The target is tumor susceptibility gene 101 protein-like, from Neoheterodontei.

Target sequence: MSSYEPFLRSSLQKYKHPDVAKFDILNAITIFGDLVPKYDEFGFEDGSTKMLVLLDGTIPVTYQGKGYNIPILVCLLDSHPNSPPIVFVKLSSNMLIRPGQNVQQNGKVNLQYLREWKYPNYNLLGMIQMLVIAFGEQPPLYSRPQPQPALTGGEVFGRTK

Starting minibinder sequence: SAEEKLDKLLSNPIFLKFFKDKIKKNPESIYRQLLRIYSGFISEEEFRKIFEERIKEYLKKLQ

Modelled complex:
């Protein structure tokens, strides 16, 4: 886990609060170790792009007694932690987005925690824990329909890690 | 430490604000999700001790 510190120090150089952002990221990925920090191009709706730190991977969610690994992307704007992260549930060829209170059709997460964001009481670790709890009640994905079996609502196609 | 992170979560007024009703009505659902998150870091015995102590304190404040 500490192996990411040199990478984050380098990748956060242009961030407004690099040391605070690094601490927030490390605090979160220490618990959510399947989220991998990356420095990559992020595309905004207006067509512009920017190199930003992303957290890419899965989070563990329990639904109806079964464990699932939900793929997400967390984008950290260069003003983080003064701005909330932008979070997506990732589409896959085998799973469809279940839009609802917390997830839009395009996979964007609209959790109340993000709308009220104010660091430090709102932080990345807290946000991801909130998301796990919310997805355990209203899963964001379900399996793509197959020719044979009919899929019931609420089932997430995937394996626990 | 993971124990400190869990303790900070359960004492954070933001967490308590969002889950007040669930904590009162069905704390088991929150318990199970958090136990899954922390199971690789904290023994179930220690997790239960931290969780129950903080929830007990919170419920006491609501009276």

Every structure and effect described here comes from a prediction model, and no binding has been measured.

## Step 1: L34A

Leu34, in the binder's third helix, lies at the edge of contact with target Gln129 and Ile133. With L34A, predicted affinity falls sharply, and the starting sequence remains the working design. The model can no longer place the binder reliably. Since the leucine makes so little direct contact, it may serve mainly to support the binder's own helical packing, where alanine would leave a cavity.

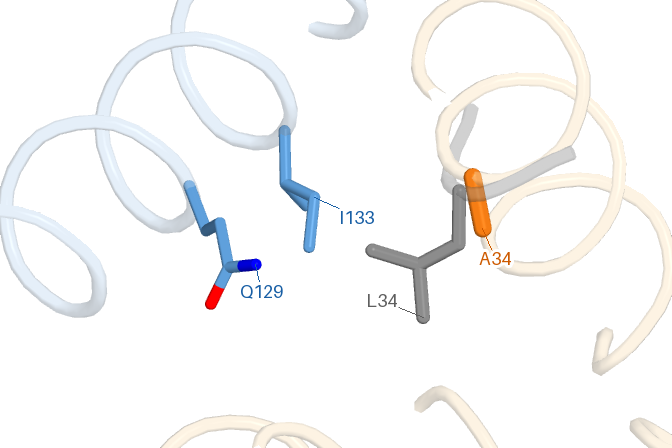
L34A near target Gln129 and Ile133, with the old side chain in gray, the new one in orange and target residues in blue. Each close-up shows one of several predicted models, with close polar atoms joined by dashes; the discussion ignores those that don't recur across predictions.

## Step 2: Q33A and R36G

Both replacements are in the third helix. Binder Gln33 hydrogen-bonds to the backbone of target Thr62 and rests against Thr62, Val132 and Ile133, while binder Arg36 also hydrogen-bonds to Thr62. The variant ranks higher and becomes the working design. Ala33 keeps the Ile133 contact, Gly36 only grazes target Pro60 and Thr62, and binder Ser29 gains a hydrogen bond to target Glu137. Removing long polar side chains may let the helix settle more favorably, although neither replacement can be credited alone.

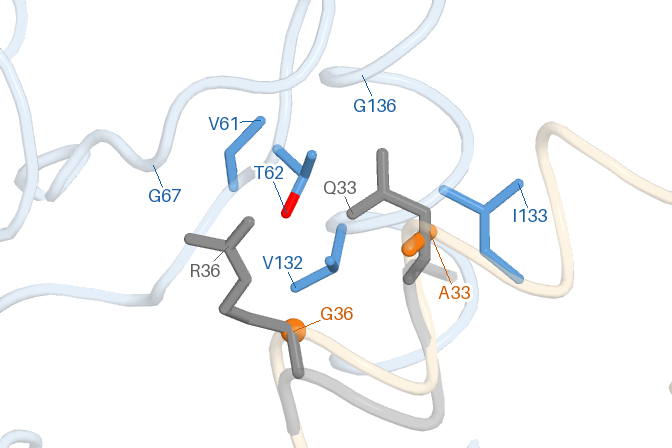
Q33A and R36G with target Thr62, Val132 and Ile133.

## Step 3: R32E and I37V

In the same helix, binder Arg32 is marginally in contact with target Thr62, and binder Ile37 sits against target Phe32, Gln129 and Val132. Predicted affinity falls, so the pair is dropped. Glu32 remains peripheral, while Val37 loses Gln129. The shorter valine may underfill this largely nonpolar site, though the charge reversal could also contribute.

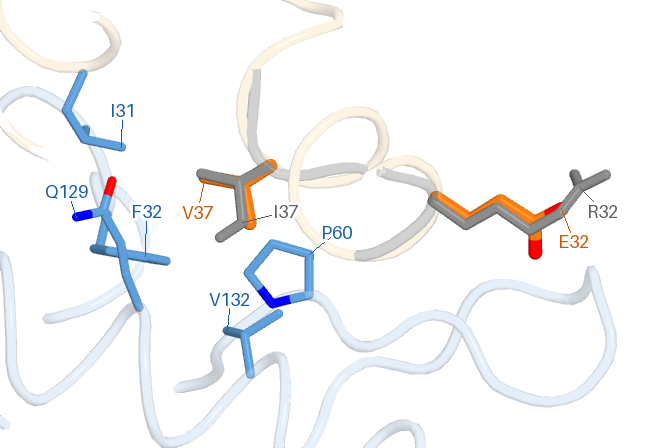
I37V and R32E with target Phe32, Gln129 and Val132.

## Step 4: I37N and Y38F

This step changes binder Ile37 again, along with its neighbor Tyr38, which lies against target Ile31 and Gln129 and hydrogen-bonds to the latter. The result ranks far lower and is not kept. No dependable binding arrangement emerges. Asparagine brings a polar amide to a nonpolar patch and phenylalanine lacks the hydrogen-bonding hydroxyl, so either could be responsible.

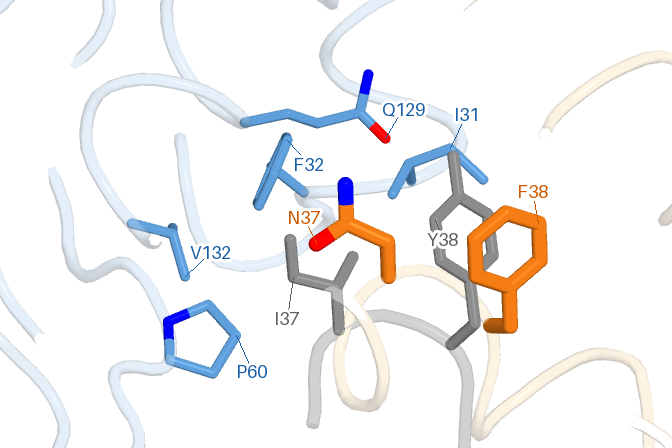
I37N and Y38F, overlaid on the working design's pose, with target Ile31, Phe32, Gln129 and Val132.

## Step 5: A2D and L9K

In the binder's first helix, Ala2 brushes target Ile31 and Leu9 rests on target Gln129. A large fall in predicted affinity follows, and the working design stands. Asp2 makes no stable contact, and Lys9 only skims target Asn123, Gly126 and Gln129. Binder Lys5 also loses its hydrogen bond to target Asn27 and its contacts with Thr30 and Ile31. The new charges probably unsettle the way this helix lies on the target.

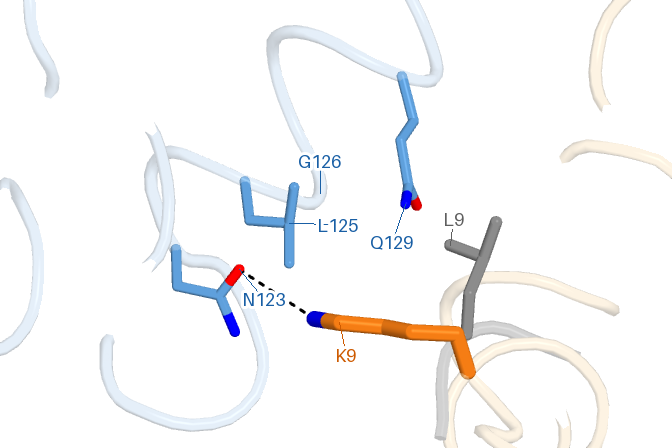
L9K with target Asn123, Gly126 and Gln129.

## Step 6: A33W and G36Q

Binder Ala33 contacts target Ile133, and Gly36 is just within reach of target Pro60 and Thr62. Enlarging both ranks the design far lower, and the replacements are discarded. The position of the binder becomes uncertain. Together with step 2, this suggests that this face of the third helix has little room for bulk, particularly a tryptophan ring.

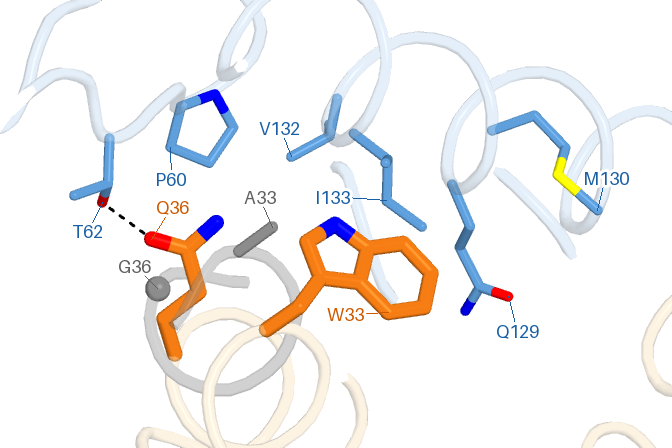
A33W and G36Q with target Pro60, Thr62, Val132 and Ile133.

## Step 7: A2I and L9M

Binder Ala2, near target Ile31, and Leu9, on target Gln129, now receive nonpolar replacements. Predicted affinity falls steeply, and neither is retained. The new side chains touch the same partners as the old, so local contacts do not explain the result. Elsewhere, binder Lys5 loses target Thr30, binder Phe15 loses target Ile133, and binder Lys17 loses a hydrogen bond to target Tyr122, which may reflect a wider shift.

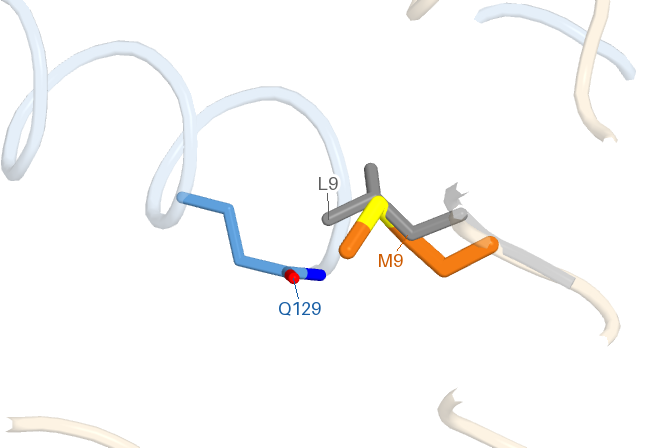
L9M beside target Gln129.

## Step 8: F19Q

Phe19, in the binder's second helix, lies against target Met130 and Ile133. F19Q ranks higher and is carried into the working design. Gln19 reaches the same residues, and the hydrogen bond from binder Ser29 to target Glu137 disappears, so the contacts offer no clear reason for the gain. An aromatic ring is apparently unnecessary here.

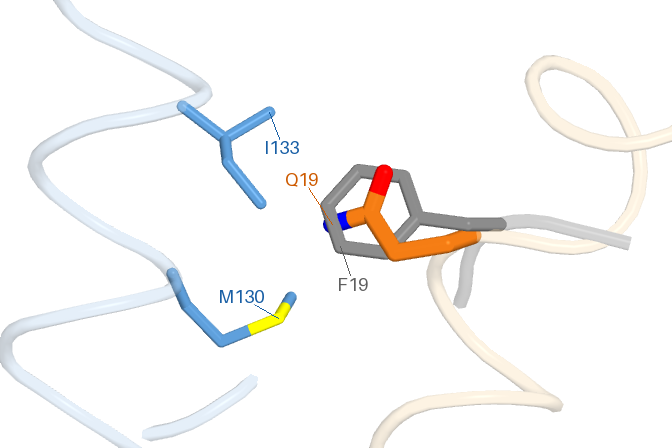
F19Q with target Met130 and Ile133.

## Step 9: K22E

Lys22, also in the second helix, touches target Glu137 and forms a salt bridge with it. Reversing the charge leaves predicted affinity essentially unchanged, and the working design keeps its lysine. Glu22 puts a negative charge close to Glu137 without evident cost. The salt bridge probably contributes little, as is common for ion pairs exposed to water.

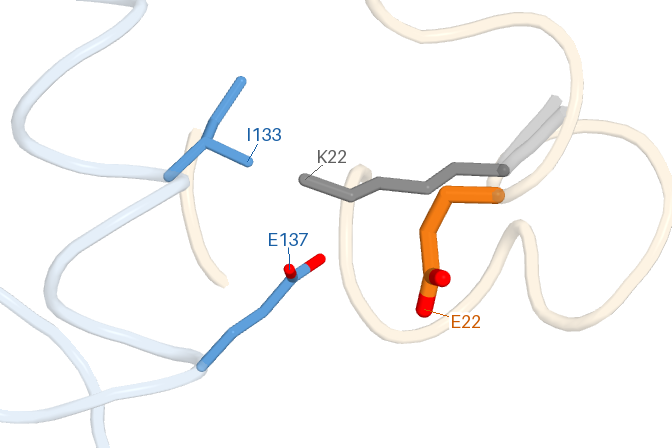
K22E with target Ile133 and Glu137.

## Step 10: L9F and Y38Q

Binder Leu9 and Tyr38 both contact target Gln129, with the tyrosine also hydrogen-bonding to it and covering target Ile31. This combination ranks far lower and is set aside. The model finds no trustworthy placement for the binder. Glutamine cannot reproduce the broad surface of a tyrosine ring, a plausible cause, but this step alone cannot separate the replacements.

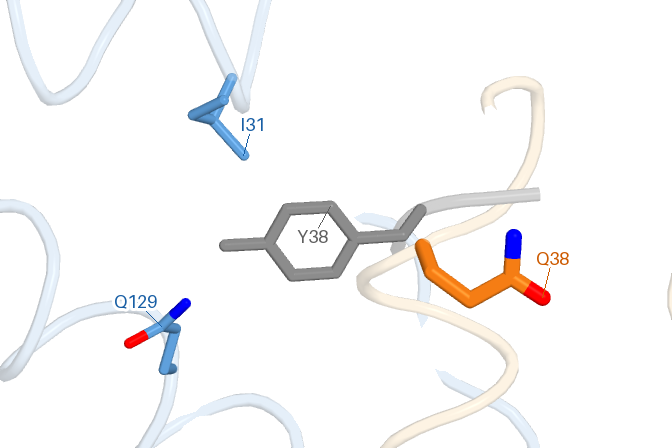
Y38Q with target Ile31 and Gln129.

## Step 11: K22G and F41E

Binder Lys22 pairs with target Glu137, and Phe41, in the loop after the third helix, rests on target Ile31. Predicted affinity falls markedly, leaving the working design unchanged. Neither new residue holds a contact. Binder Ile30 gains target Ile133 and the backbone of binder Arg32 hydrogen-bonds to target Thr62, but binder Lys5 loses target Asn27, Thr30 and Leu125. Given step 9, the missing salt bridge is an unlikely cause. Loss of the ring on Ile31, or weakening of the second helix by glycine, is more plausible.

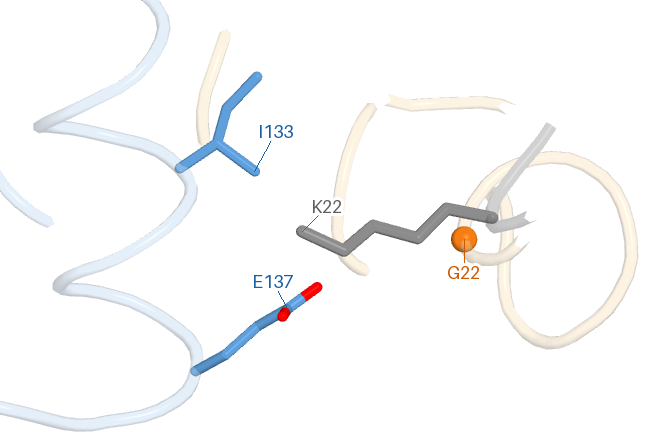
K22G with target Ile133 and Glu137.

## Step 12: I14M

Ile14, early in the binder's second helix, nestles against target Tyr113, Asn121 and Tyr122. The methionine variant ranks lower and is not adopted. Met14 loses Tyr113, and binder Lys17 loses its hydrogen bond to Tyr122, although binder Phe18 gains contact with target Glu116. A long, flexible side chain may fit this site less well than a compact one.

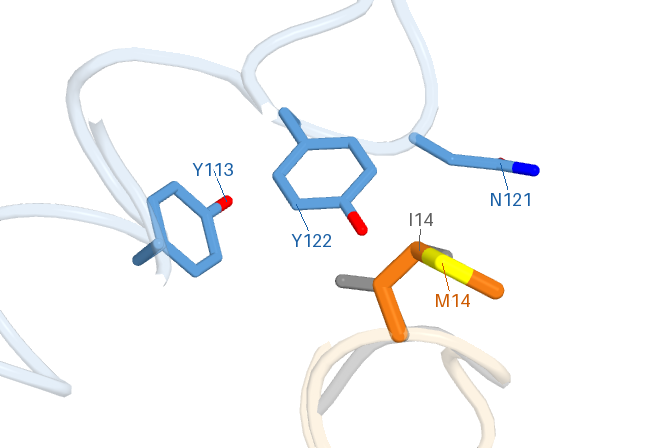
I14M with target Tyr113, Asn121 and Tyr122.

## Step 13: L9F and I14V

Binder Leu9 touches target Gln129, while Ile14 meets target Tyr113, Asn121 and Tyr122. Predicted affinity rises, and both replacements enter the working design. Phe9 spreads across target Gly126, Gln129, Met130 and Ile133, and Val14 keeps the isoleucine's partners. Binder Ser29 regains its hydrogen bond to target Glu137 and binder Ile30 reaches target Ile133, while the Phe15 contact with Ile133 and the Lys17 bond to Tyr122 are lost.

The ring's wider coverage of the target helix is a likely benefit, though it is not tested alone. Its tolerance here also points to Y38Q as the main liability in step 10.

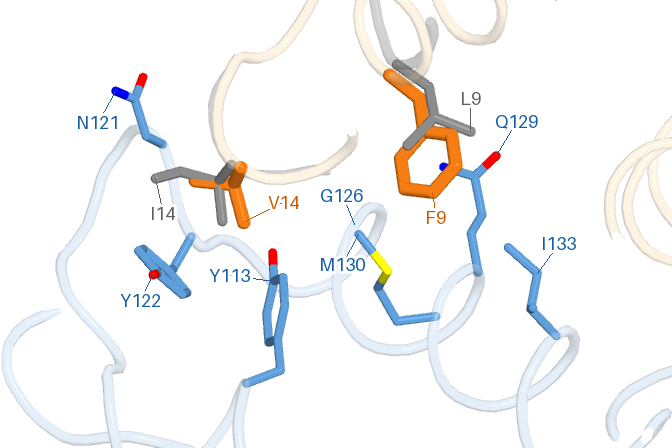
L9F and I14V with target Tyr113, Asn121, Tyr122, Gly126, Gln129, Met130 and Ile133.

## Step 14: K22I and L34Y

Binder Lys22 forms its salt bridge with target Glu137, and Leu34 now sits against target Ile133. The variant ranks far lower and is rejected. Ile22 has only fleeting contact with Ile133 and Glu137. Tyr34 reaches target Gln129 as well as Ile133, but binder Phe9 and Ile30 lose Ile133 and the Ser29 hydrogen bond goes. The tyrosine may crowd its neighbors, which would fit a leucine-sized space at position 34, although K22I may share the cost.

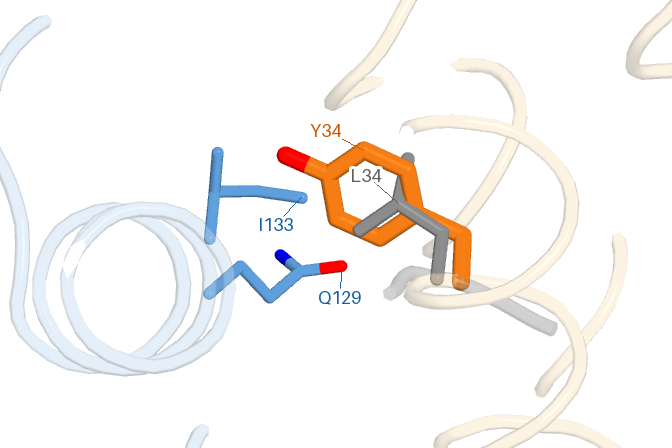
L34Y with target Gln129 and Ile133.

## Step 15: N12D and V14I

Asn12, in the loop between the binder's first and second helices, hydrogen-bonds to the backbone of target Asn121. Binder Val14 contacts target Tyr113, Asn121 and Tyr122. The ranking holds about level, and the working design is retained. Asp12 gives up the hydrogen bond, Ile14 has the valine's partners, and binder Gln19 loses target Met130. Unless the effects cancel, the hydrogen bond is dispensable and either branched residue serves at position 14.

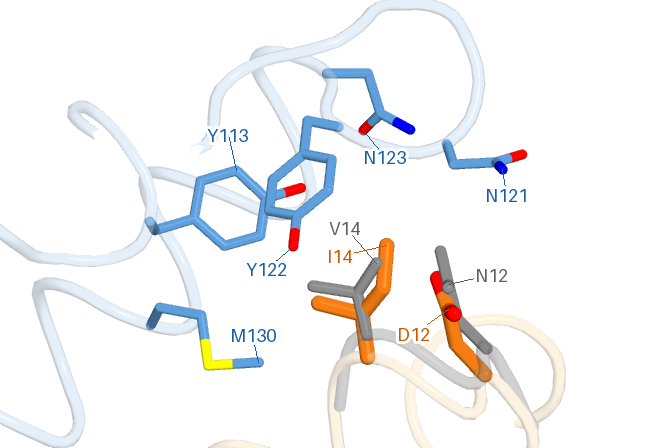
V14I and N12D with target Tyr113, Asn121 and Tyr122.

## Step 16: V14A and K22Q

This step shortens binder Val14, against target Tyr113, Asn121 and Tyr122, and neutralizes Lys22, the partner of target Glu137. Predicted affinity hardly moves, and the pair is not carried forward. Ala14 touches only Tyr122, and Gln22 hydrogen-bonds to Glu137. Since alanine also lacks the Tyr113 contact, the penalty for methionine in step 12 more likely reflects its shape than that loss.

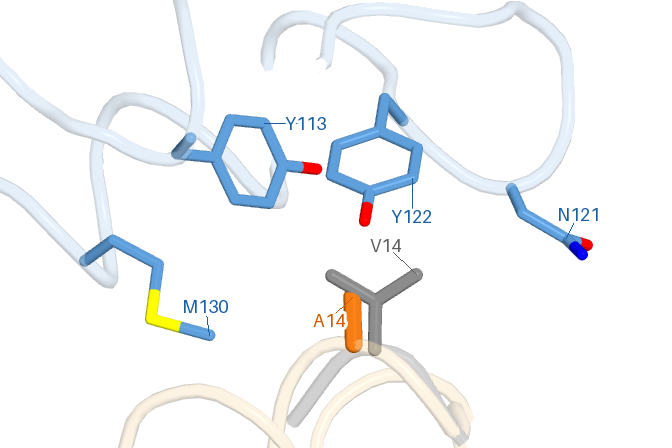
V14A with target Tyr113, Asn121 and Tyr122.

## Step 17: A2I and I37Y

Binder Ala2 lies at the fringe of target Ile31, and Ile37 contacts target Phe32, Gln129 and Val132. The design ranks far lower, and the replacements are left out. Ile2 now rests on Ile31, while Tyr37 adds target Ile31 and Pro60 and a hydrogen bond to Gln129. However, binder Tyr38 no longer lies against Gln129, and Ser29 loses its bond to target Glu137. Tyr37 may displace its neighbor, but A2I also accompanies the fall in step 7, so the cause is unresolved.

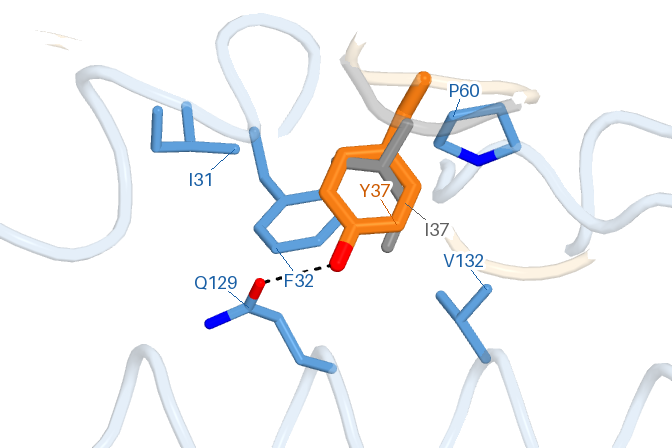
I37Y with target Ile31, Phe32, Pro60, Gln129 and Val132.

## The resulting design

The best design is the one from step 13, carrying L9F, I14V, F19Q, Q33A and R36G. It ranks far higher than the start, and its interface is predicted with confidence.

Final sequence: SAEEKLDKFLSNPVFLKFQKDKIKKNPESIYRALLGIYSGFISEEEFRKIFEERIKEYLKKLQ

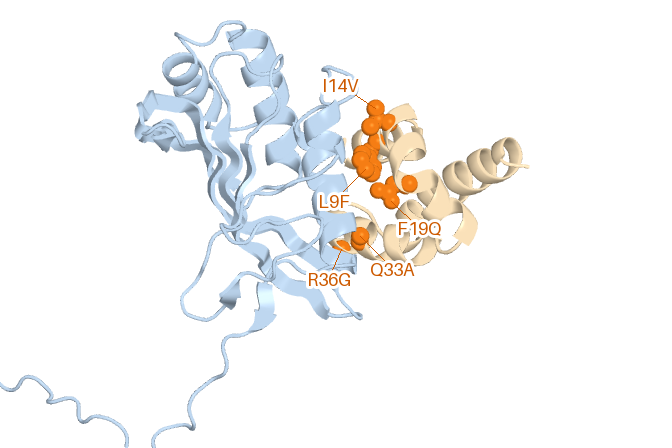
The whole final complex, with the target in pale blue, the binder in pale orange and side chains that differ from the start as orange spheres.

## What the predictions favor

The predictions favor close, largely nonpolar coverage of the target helix bearing Gly126, Gln129, Met130, Val132 and Ile133, together with nearby Ile31 and Phe32. On the binder, this means phenylalanine at 9, leucine at 34, isoleucine at 37, tyrosine at 38 for both its ring and its hydroxyl, and probably phenylalanine at 41. Small residues suit positions 33 and 36, glutamine is preferred to phenylalanine at 19, and a compact nonpolar residue suits 14, beside target Tyr122. Binder Lys5, Phe15, Lys17 and Phe18 also contribute contacts but are never varied. The hydrogen bond from binder Asn12 and the salt bridge from Lys22 appear optional.

The predictions disfavor alanine at binder position 34 and methionine at 14. With less certainty, because the replacements come in pairs, they also disfavor bulk at 33, 34 and 36, charge at 9 or 41, glycine or isoleucine at 22, and changes to Ala2, Ile37 or Tyr38. Against this target, side chains that fit without displacing their neighbors appear to matter more than additional polar contacts.